Minibinder mutations against an Alteromonas arginine decarboxylase

The target is arginine decarboxylase from Alteromonas, possibly a single domain of it.

Target sequence: MSEFPSKRTFDIETYQNCILVTLRGHWDTATNISYLGELTTTLQKRNGKPFHLLVDIRAWSTPDSEIDSRIRQPIQLDRRNQLSELWLEDENTNADHIAKKYFVNEAFVLERTQDAGVFLGLASERVEPSTMAYVKSWVHTATP

Starting binder sequence: QTFEELEESFKENVDELFEEASGYFSKNDLRILREIFESLLEEAKELEEKDEEAVQEKFEELQEIAKEMFDSIKKRNQ

Structure prediction before any mutation:
Amino acid sequence: MSEFPSKRTFDIETYQNCILVTLRGHWDTATNISYLGELTTTLQKRNGKPFHLLVDIRAWSTPDSEIDSRIRQPIQLDRRNQLSELWLEDENTNADHIAKKYFVNEAFVLERTQDAGVFLGLASERVEPSTMAYVKSWVHTATP
Amino acid sequence: QTFEELEESFKENVDELFEEASGYFSKNDLRILREIFESLLEEAKELEEKDEEAVQEKFEELQEIAKEMFDSIKKRNQ
């Protein structure tokens, strides 16, 4: 059974000191470029303020082409004020190559899990309690 | 071919691709594309004095990357 996607290929939103990213579906090169543009703009808008990056990739078919890797490689993300990064994955998400390539030598450890409860537990150790209600709603809404 | 000749040919090709696809770019798309091209040209410049064959292969790679990016953007808008 084939259905049209009802949601965008990615969403990036900011709530308090959290940047919430949802990636979905199979990306073409144009989508990858658009994502990098929005992500870099979002990080720049933090204007040096600390932040946590929470990423839901349960519905994402990770890009595996050499061209997509070459597009990402030259883009410098300003992670100097980034406090953490958490990934919520599905058992079929194949993102090891991205994690290994782009998170070496960061000041924080990338935390990855396939369990939404574990993800929320990790988030609760990092963000304010008032933020967690929003994060819980986002996890439920982003990939039902 | 000299580095300058390869660089000029690449820049002309990129200019043609930008002109051909000028109606398809968002402001963020254009910024990212320019950052990618600037970084890739810097990589090629670092090879300039090392190996003529490596420089030629690098520019062939840059042409393939440019073509894929612009083809994808054009396809998305069709």

All structures described here, and all gains, losses and neutral effects, are computational estimates rather than measurements.

Variant 1. Should the binder mutations E35M, S39V and E68L go into an affinity-maturation round? Result: No; they are predicted to undermine binding. On the binder's second helix, M35 settles against target I75, and V39 keeps the serine's contact with target P74. On the third helix, L68 still touches target I67 but cannot make the glutamate's hydrogen bond to target T29, and binder I65 leaves target I67. These losses may outweigh the added nonpolar contact. The starting design remains the running best.

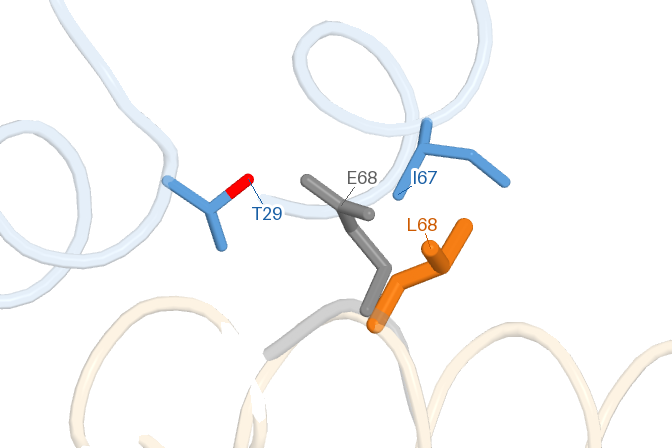
E68L beside target T29 and I67, with the old side chain in gray, the new one in orange and target residues in blue. Throughout, dashed lines are the polar contacts of just the one model drawn; the text goes by what most predictions agree on, which may be fewer bonds.

Variant 2. Suppose I36V, E61Q and S72G were introduced. What would happen to binding? Result: It would probably weaken sharply, and the model cannot place the binder with confidence. In the running best, I36 rests on target I71, P74 and I75, E61 forms a salt bridge with target R70, and S72 hydrogen-bonds to the backbone of target T29 and A30. The mutations remove bulk, charge and a hydroxyl respectively, but their effects cannot be separated.

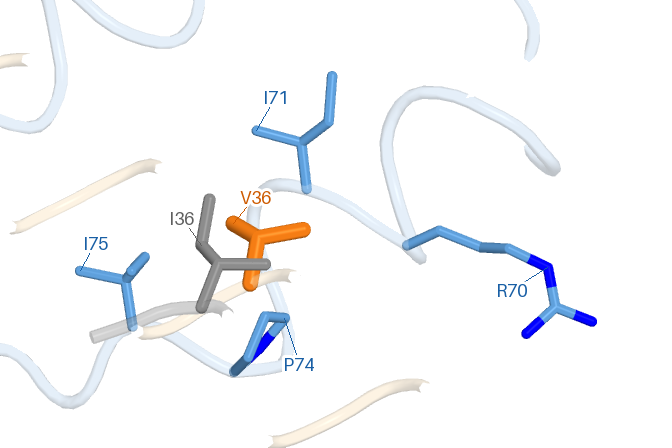
I36V with target R70, I71, P74 and I75.

Variant 3. In which direction do E68A, S72M and R76Q shift affinity? Result: Downward; predicted affinity drops steeply, and no reliable complex emerges. The original residues, all on the third helix, hydrogen-bond to the target around T29, A30 and S34. Alanine and methionine cannot replace such bonds, and glutamine has less reach than arginine, so the combination may loosen this whole polar patch.

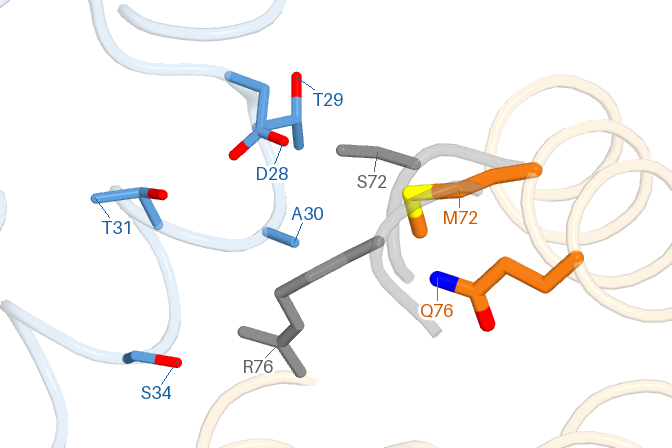
S72M and R76Q laid onto the earlier design's pose, near target D28, T29, A30, T31 and S34.

Variant 4. Would R31Y, E68D and S72L strengthen the binder's grip? Result: No, the modelled grip is far weaker, and the binding position becomes uncertain. Binder R31 had hydrogen-bonded to target T40, T41 and the backbone of G37. Replacing it while shortening E68 and removing the S72 hydroxyl plausibly disturbs polar contacts on both helices at once.

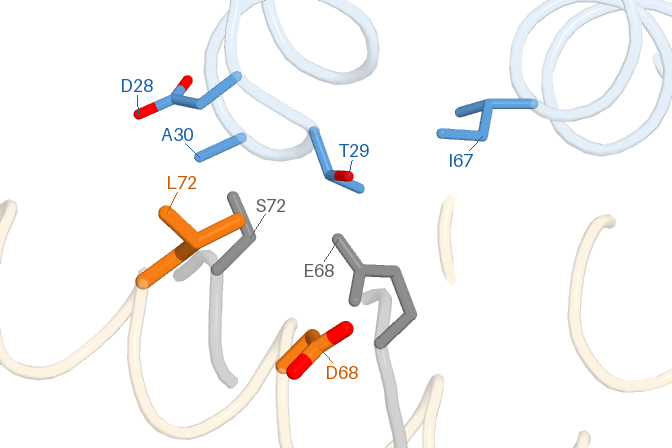
S72L and E68D with target D28, T29, A30 and I67.

Variant 5. Would the binder bind better or worse after I32S and I36M? Result: Much worse, by prediction, with no trustworthy docking. The isoleucines sit a turn apart on the second helix. I32 lies against target I33, L36, G37 and I75, and I36 continues the hydrophobic strip. A small polar serine seems a poor match for that surface, though the methionine may share the blame.

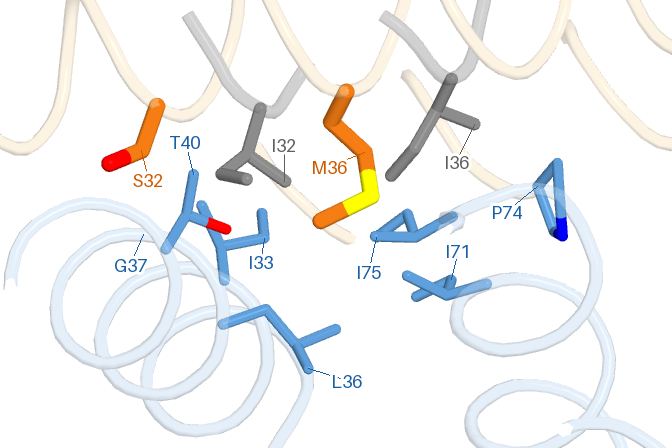
I36M and I32S with target I33, L36, G37, T40, I71, P74 and I75.

Variant 6. If we introduced R76H, should we expect the binder to improve? Result: Yes, an improvement is expected. Near the end of the third helix, arginine had hydrogen-bonded to target S34 and the backbone of A30. Histidine stays against A30 and bonds to target D28 instead. Elsewhere, binder E35 meets target I75 and binder M69 leaves target I33. A compact hydrogen-bond donor appears to suit this acidic loop residue. R76H is carried forward in the new running best.

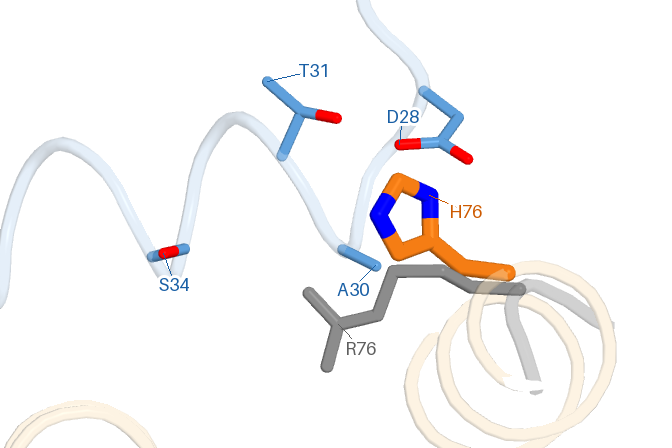
R76H with target D28, A30, T31 and S34.

Variant 7. Should D29A and S72Q go into the maturation round? Result: Yes; the pair seems to boost predicted binding. A29 touches target I33, as the aspartate does in the running best, but brings no charge to that nonpolar side chain. Q72 preserves the hydrogen bonds to the backbone of target T29 and A30 and also rests on target D28. Binder F25 now meets target A30 and I33, and binder Y24 meets target S34, while binder R31 gives up its hydrogen bonds. The added packing may more than repay that loss. Both mutations join the running best.

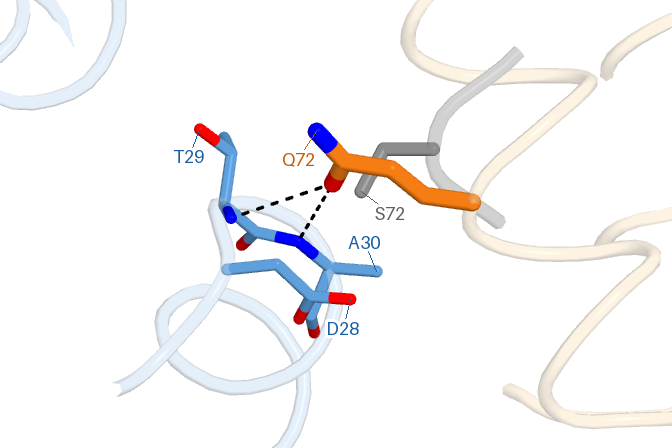
S72Q with target D28, T29 and A30.

Variant 8. Suppose the binder received E35T, I36Y and F70R. What would happen to binding? Result: It would likely improve. T35 sits against target P74, which the glutamate only grazed. Position 36 trades contact with target I33 and I71 for contact with target R70 and I71, where a tyrosine ring offers a broad surface. Binder L33 picks up target I33, and binder Y24 leaves target S34. Binder position 70 makes no lasting target contact before or after, so contacts cannot explain any part it plays. All three mutations enter the running best, with the credit undivided.

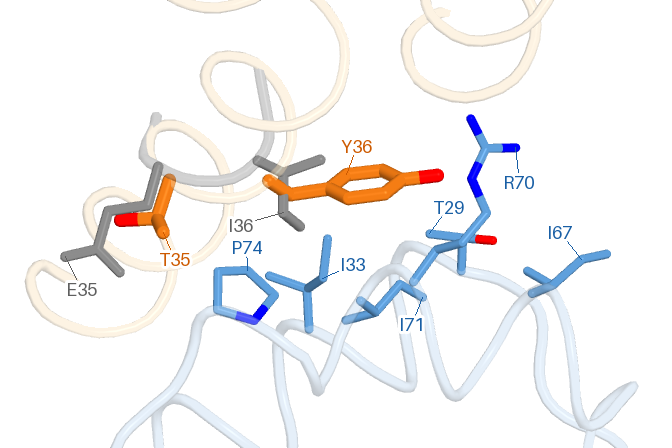
I36Y and E35T with target T29, I33, I67, R70, I71 and P74.

Variant 9. Which way do I32P and M69H move affinity? Result: Downward; computed affinity falls heavily, and the model finds no convincing arrangement. I32 had covered target I33, L36 and I75, while M69 lay on target T29 and A30. Proline lacks the backbone NH that a helix needs and may distort the second helix, while histidine puts a polar ring in place of a flexible, nonpolar chain.

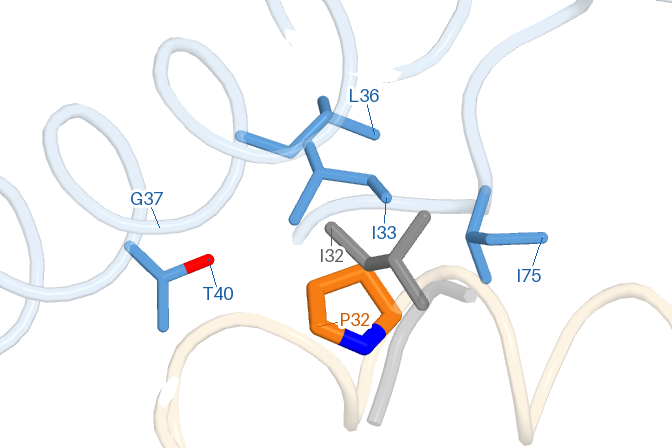
I32P with target I33, L36, G37, T40 and I75.

Variant 10. Would F25Y, S39P and E43Q tighten the grip? Result: No, they are predicted to weaken it greatly. In the loop before the second helix, Y25 keeps the phenylalanine's packing on target A30, I33 and S34 and adds a hydrogen bond to the A30 backbone. However, P39 loses target P74, Q43 loses the salt bridge to target R70, and binder E61 loses its bridge too. New contacts around target T29, A30 and T31 evidently do not compensate. A proline inside the helix is a plausible culprit.

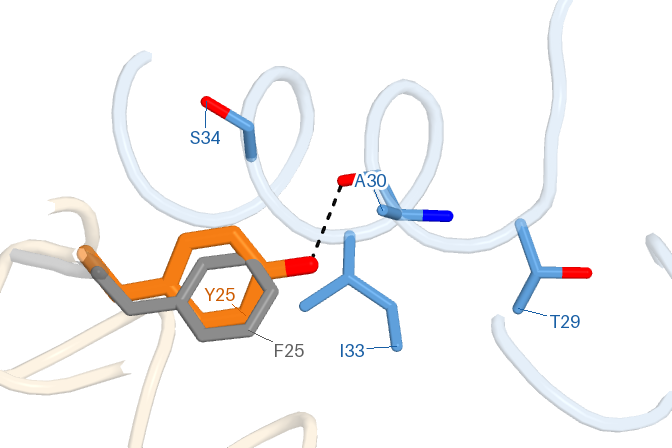
F25Y with target T29, A30, I33 and S34.

Variant 11. Would binding be better or worse after M69R, Q72R and H76D? Result: Far worse, according to the model. R69 moves from target T29 and A30 to hydrogen-bond with S34. R72 gains a salt bridge to target D28 and a bond to T31, but gives up the backbone bonds to T29 and A30. D76 loses target D28, as like charges would suggest. Binder F25 also leaves target A30 and I33, and binder E68 ends up near the acidic D28. The new polar contacts seem to come at the cost of the earlier fit.

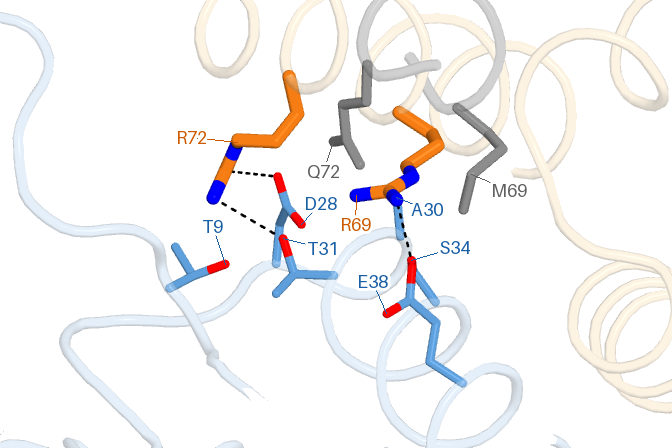
Q72R and M69R, with the old binder laid onto the new pose, near target T9, D28, A30, T31, S34 and E38.

Variant 12. If we introduced T35R, should we expect an improvement? Result: No, expect no meaningful change. Arginine rests on target P74 just as threonine does, presumably through the nonpolar part of its chain. The position appears to accept quite different side chains, and the running best keeps T35.

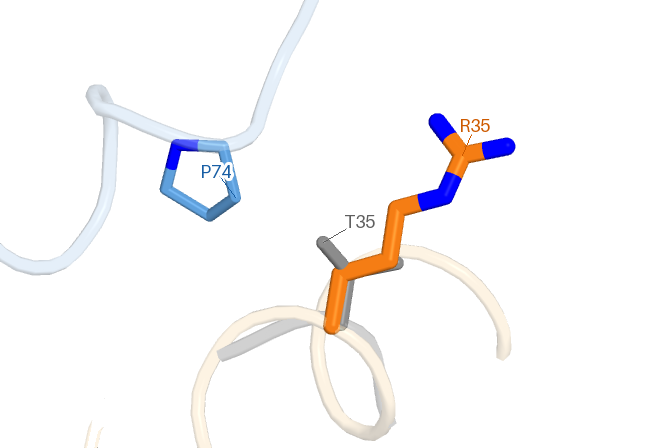
T35R beside target P74.

Variant 13. Should S39K go into the maturation round? Result: Optional; predicted binding is about the same. Lysine drops the serine's contact with target P74, while neighboring binder L40 comes to lie on target R70. Either the changes balance or the serine's contact matters little. S39 stays.

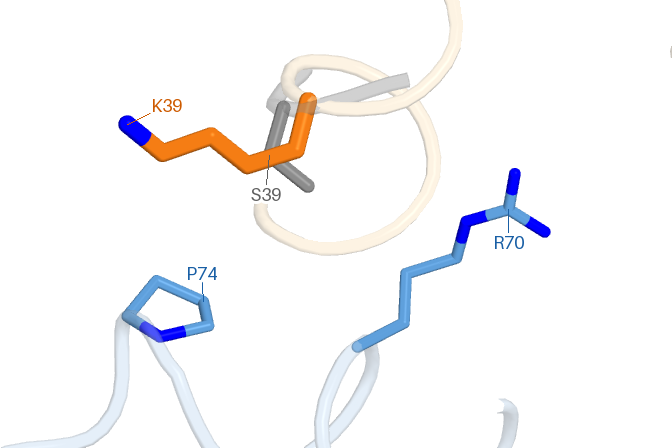
S39K with target R70 and P74.

Variant 14. Suppose A29M were introduced. What would happen to binding? Result: It would probably weaken. Alanine tucks against target I33, whereas methionine extends to target S34 and G37, and binder F25 loses target A30 and S34. Binder Y36 and H76 gain contacts with target T29 and T31, but these do not offset the change. The longer side chain probably crowds the phenylalanine, and A29 is retained.

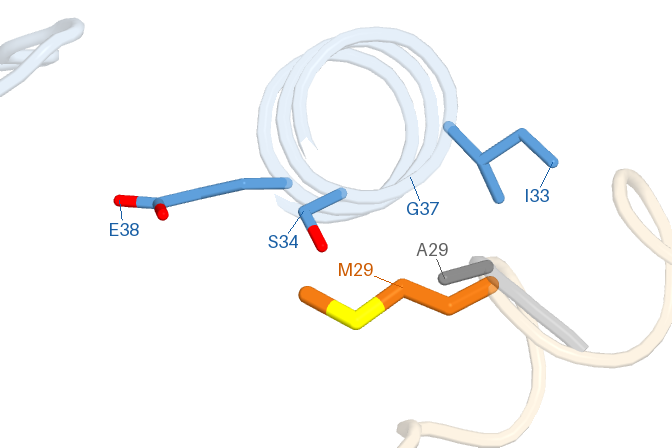
A29M with target I33, S34, G37 and E38.

Variant 15. In which direction do Y36N, K58S and I65E shift affinity? Result: Downward; affinity likely drops. N36 replaces the ring's packing on target R70 and I71 with hydrogen bonds to the backbone of target R70 and R72. S58 removes a positive charge near target R70, and position 65 only brushes that arginine either way. Binder E68 takes over the salt bridge from E43 and E61, and binder T35 leaves target P74. Despite further new contacts at target R72 and Q73, the rearrangement seems a poor exchange for aromatic packing, though Y36N is not tested alone.

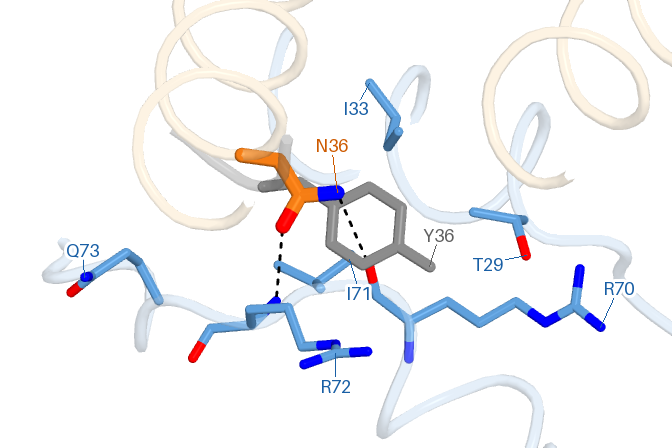
Y36N with target T29, I33, R70, I71, R72 and Q73.

Variant 16. Would F25Y and A29Y strengthen the grip? Result: No, the predicted grip weakens. Y29 covers target I33 and S34, and binder Y36 gains target T29 and I33, but Y25 no longer holds steadily to the target. Tyrosine at 25 did stay in contact in variant 10, so bulk at 29 is the likelier cause of its displacement, echoing A29M.

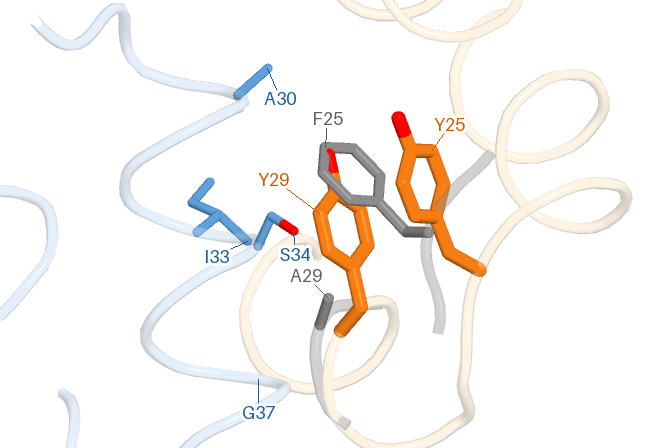
A29Y and F25Y with target A30, I33, S34 and G37.

Variant 17. Would the binder bind better or worse after E61R? Result: Neither; modelled binding is similar. Reversing the charge removes this residue's salt bridge to target R70, while binder L40 moves against that arginine. The bridge seems dispensable, perhaps because binder E43 supplies another. The running best keeps E61.

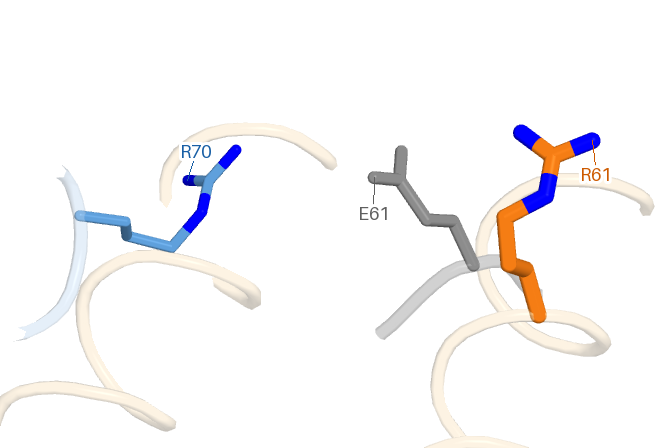
E61R near target R70.

Variant 18. If we introduced L33F and H76N, should we expect the binder to improve? Result: No, little change is expected. F33 only skims target I33, where leucine made firmer contact. N76 loses the histidine's packing against target D28 but preserves the hydrogen bond, suggesting that the bond matters more than the ring. Neither mutation is kept.

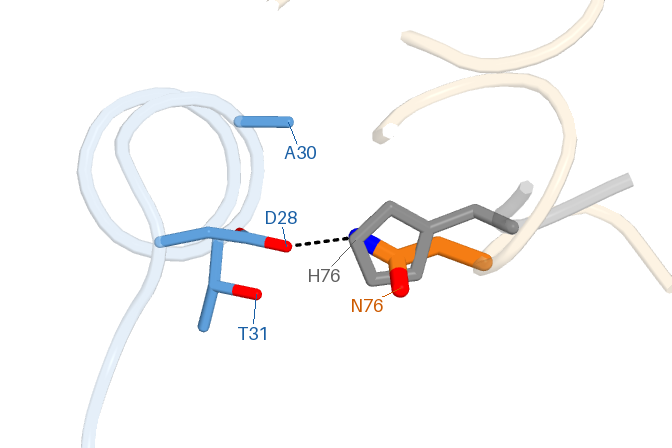
H76N with target D28, A30 and T31.

Variant 19. Should L40D go into the maturation round? Result: No; it is predicted to undermine binding. Leucine made only glancing contact with target R70, and aspartate forms a salt bridge with it. Binder K58 also moves clear of that arginine and binder Y24 reaches target S34, while binder L33 loses target I33. The contacts do not clearly explain the decline. Aspartate favors helices less than leucine does, and the leucine may support the binder's own fold.

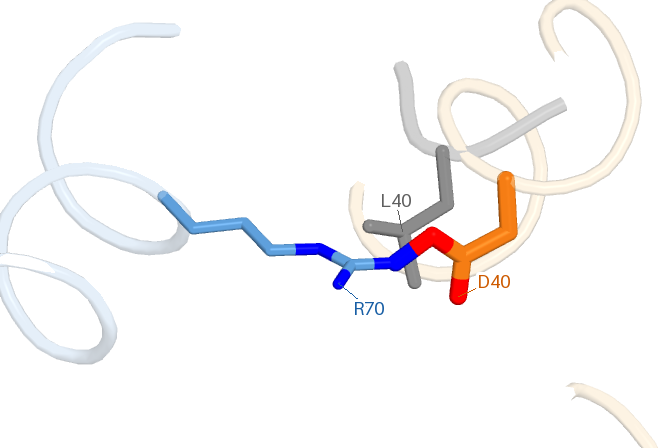
L40D beside target R70.

The overall best is variant 8, which carries D29A, E35T, I36Y, F70R, S72Q and R76H. It is predicted to bind far better than the starting design, and its interface is modelled with confidence.

Final binder sequence: QTFEELEESFKENVDELFEEASGYFSKNALRILRTYFESLLEEAKELEEKDEEAVQEKFEELQEIAKEMRDQIKKHNQ

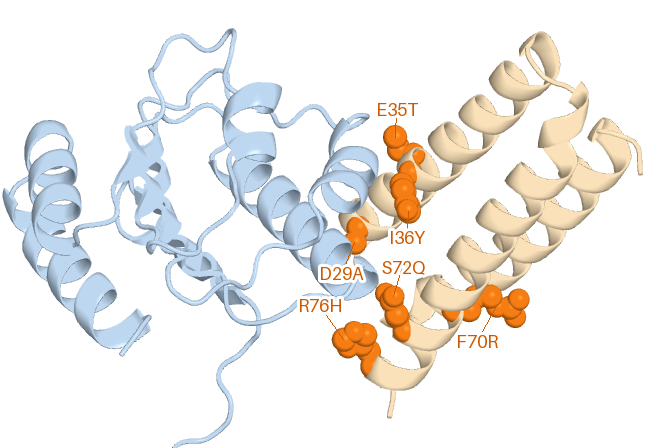
The whole final complex, with the target in pale blue, the binder in pale orange and side chains that differ from the start as orange spheres.

The predictions favor a largely nonpolar face over target I33, L36, I71 and I75. Binder I32 lies at its center, with F25, A29 and L33 around target I33 and Y36 against target R70 and I71. Position 29 does best small, apparently leaving room for the ring at 25. Hydrophobic side chains at 32 and 36 are favored, although their replacements were always tested alongside other mutations.

Around target D28, T29 and A30, the models favor a glutamine at 72 that bonds to the backbone, and a compact donor at 76, histidine or asparagine, for D28. Binder M69 packs beside them. Binder N28 hydrogen-bonds to target T41 and Q44 but was never varied. Positions 35, 39 and 61 each accept a long, positively charged side chain with little predicted effect.

The predictions argue against bulk at 29, aspartate at 40 and, less certainly, prolines in the second helix or an acid facing target D28. Every variant that gained a salt bridge fared worse overall, so the models favor preserving close packing and well-placed hydrogen bonds over adding charge pairs.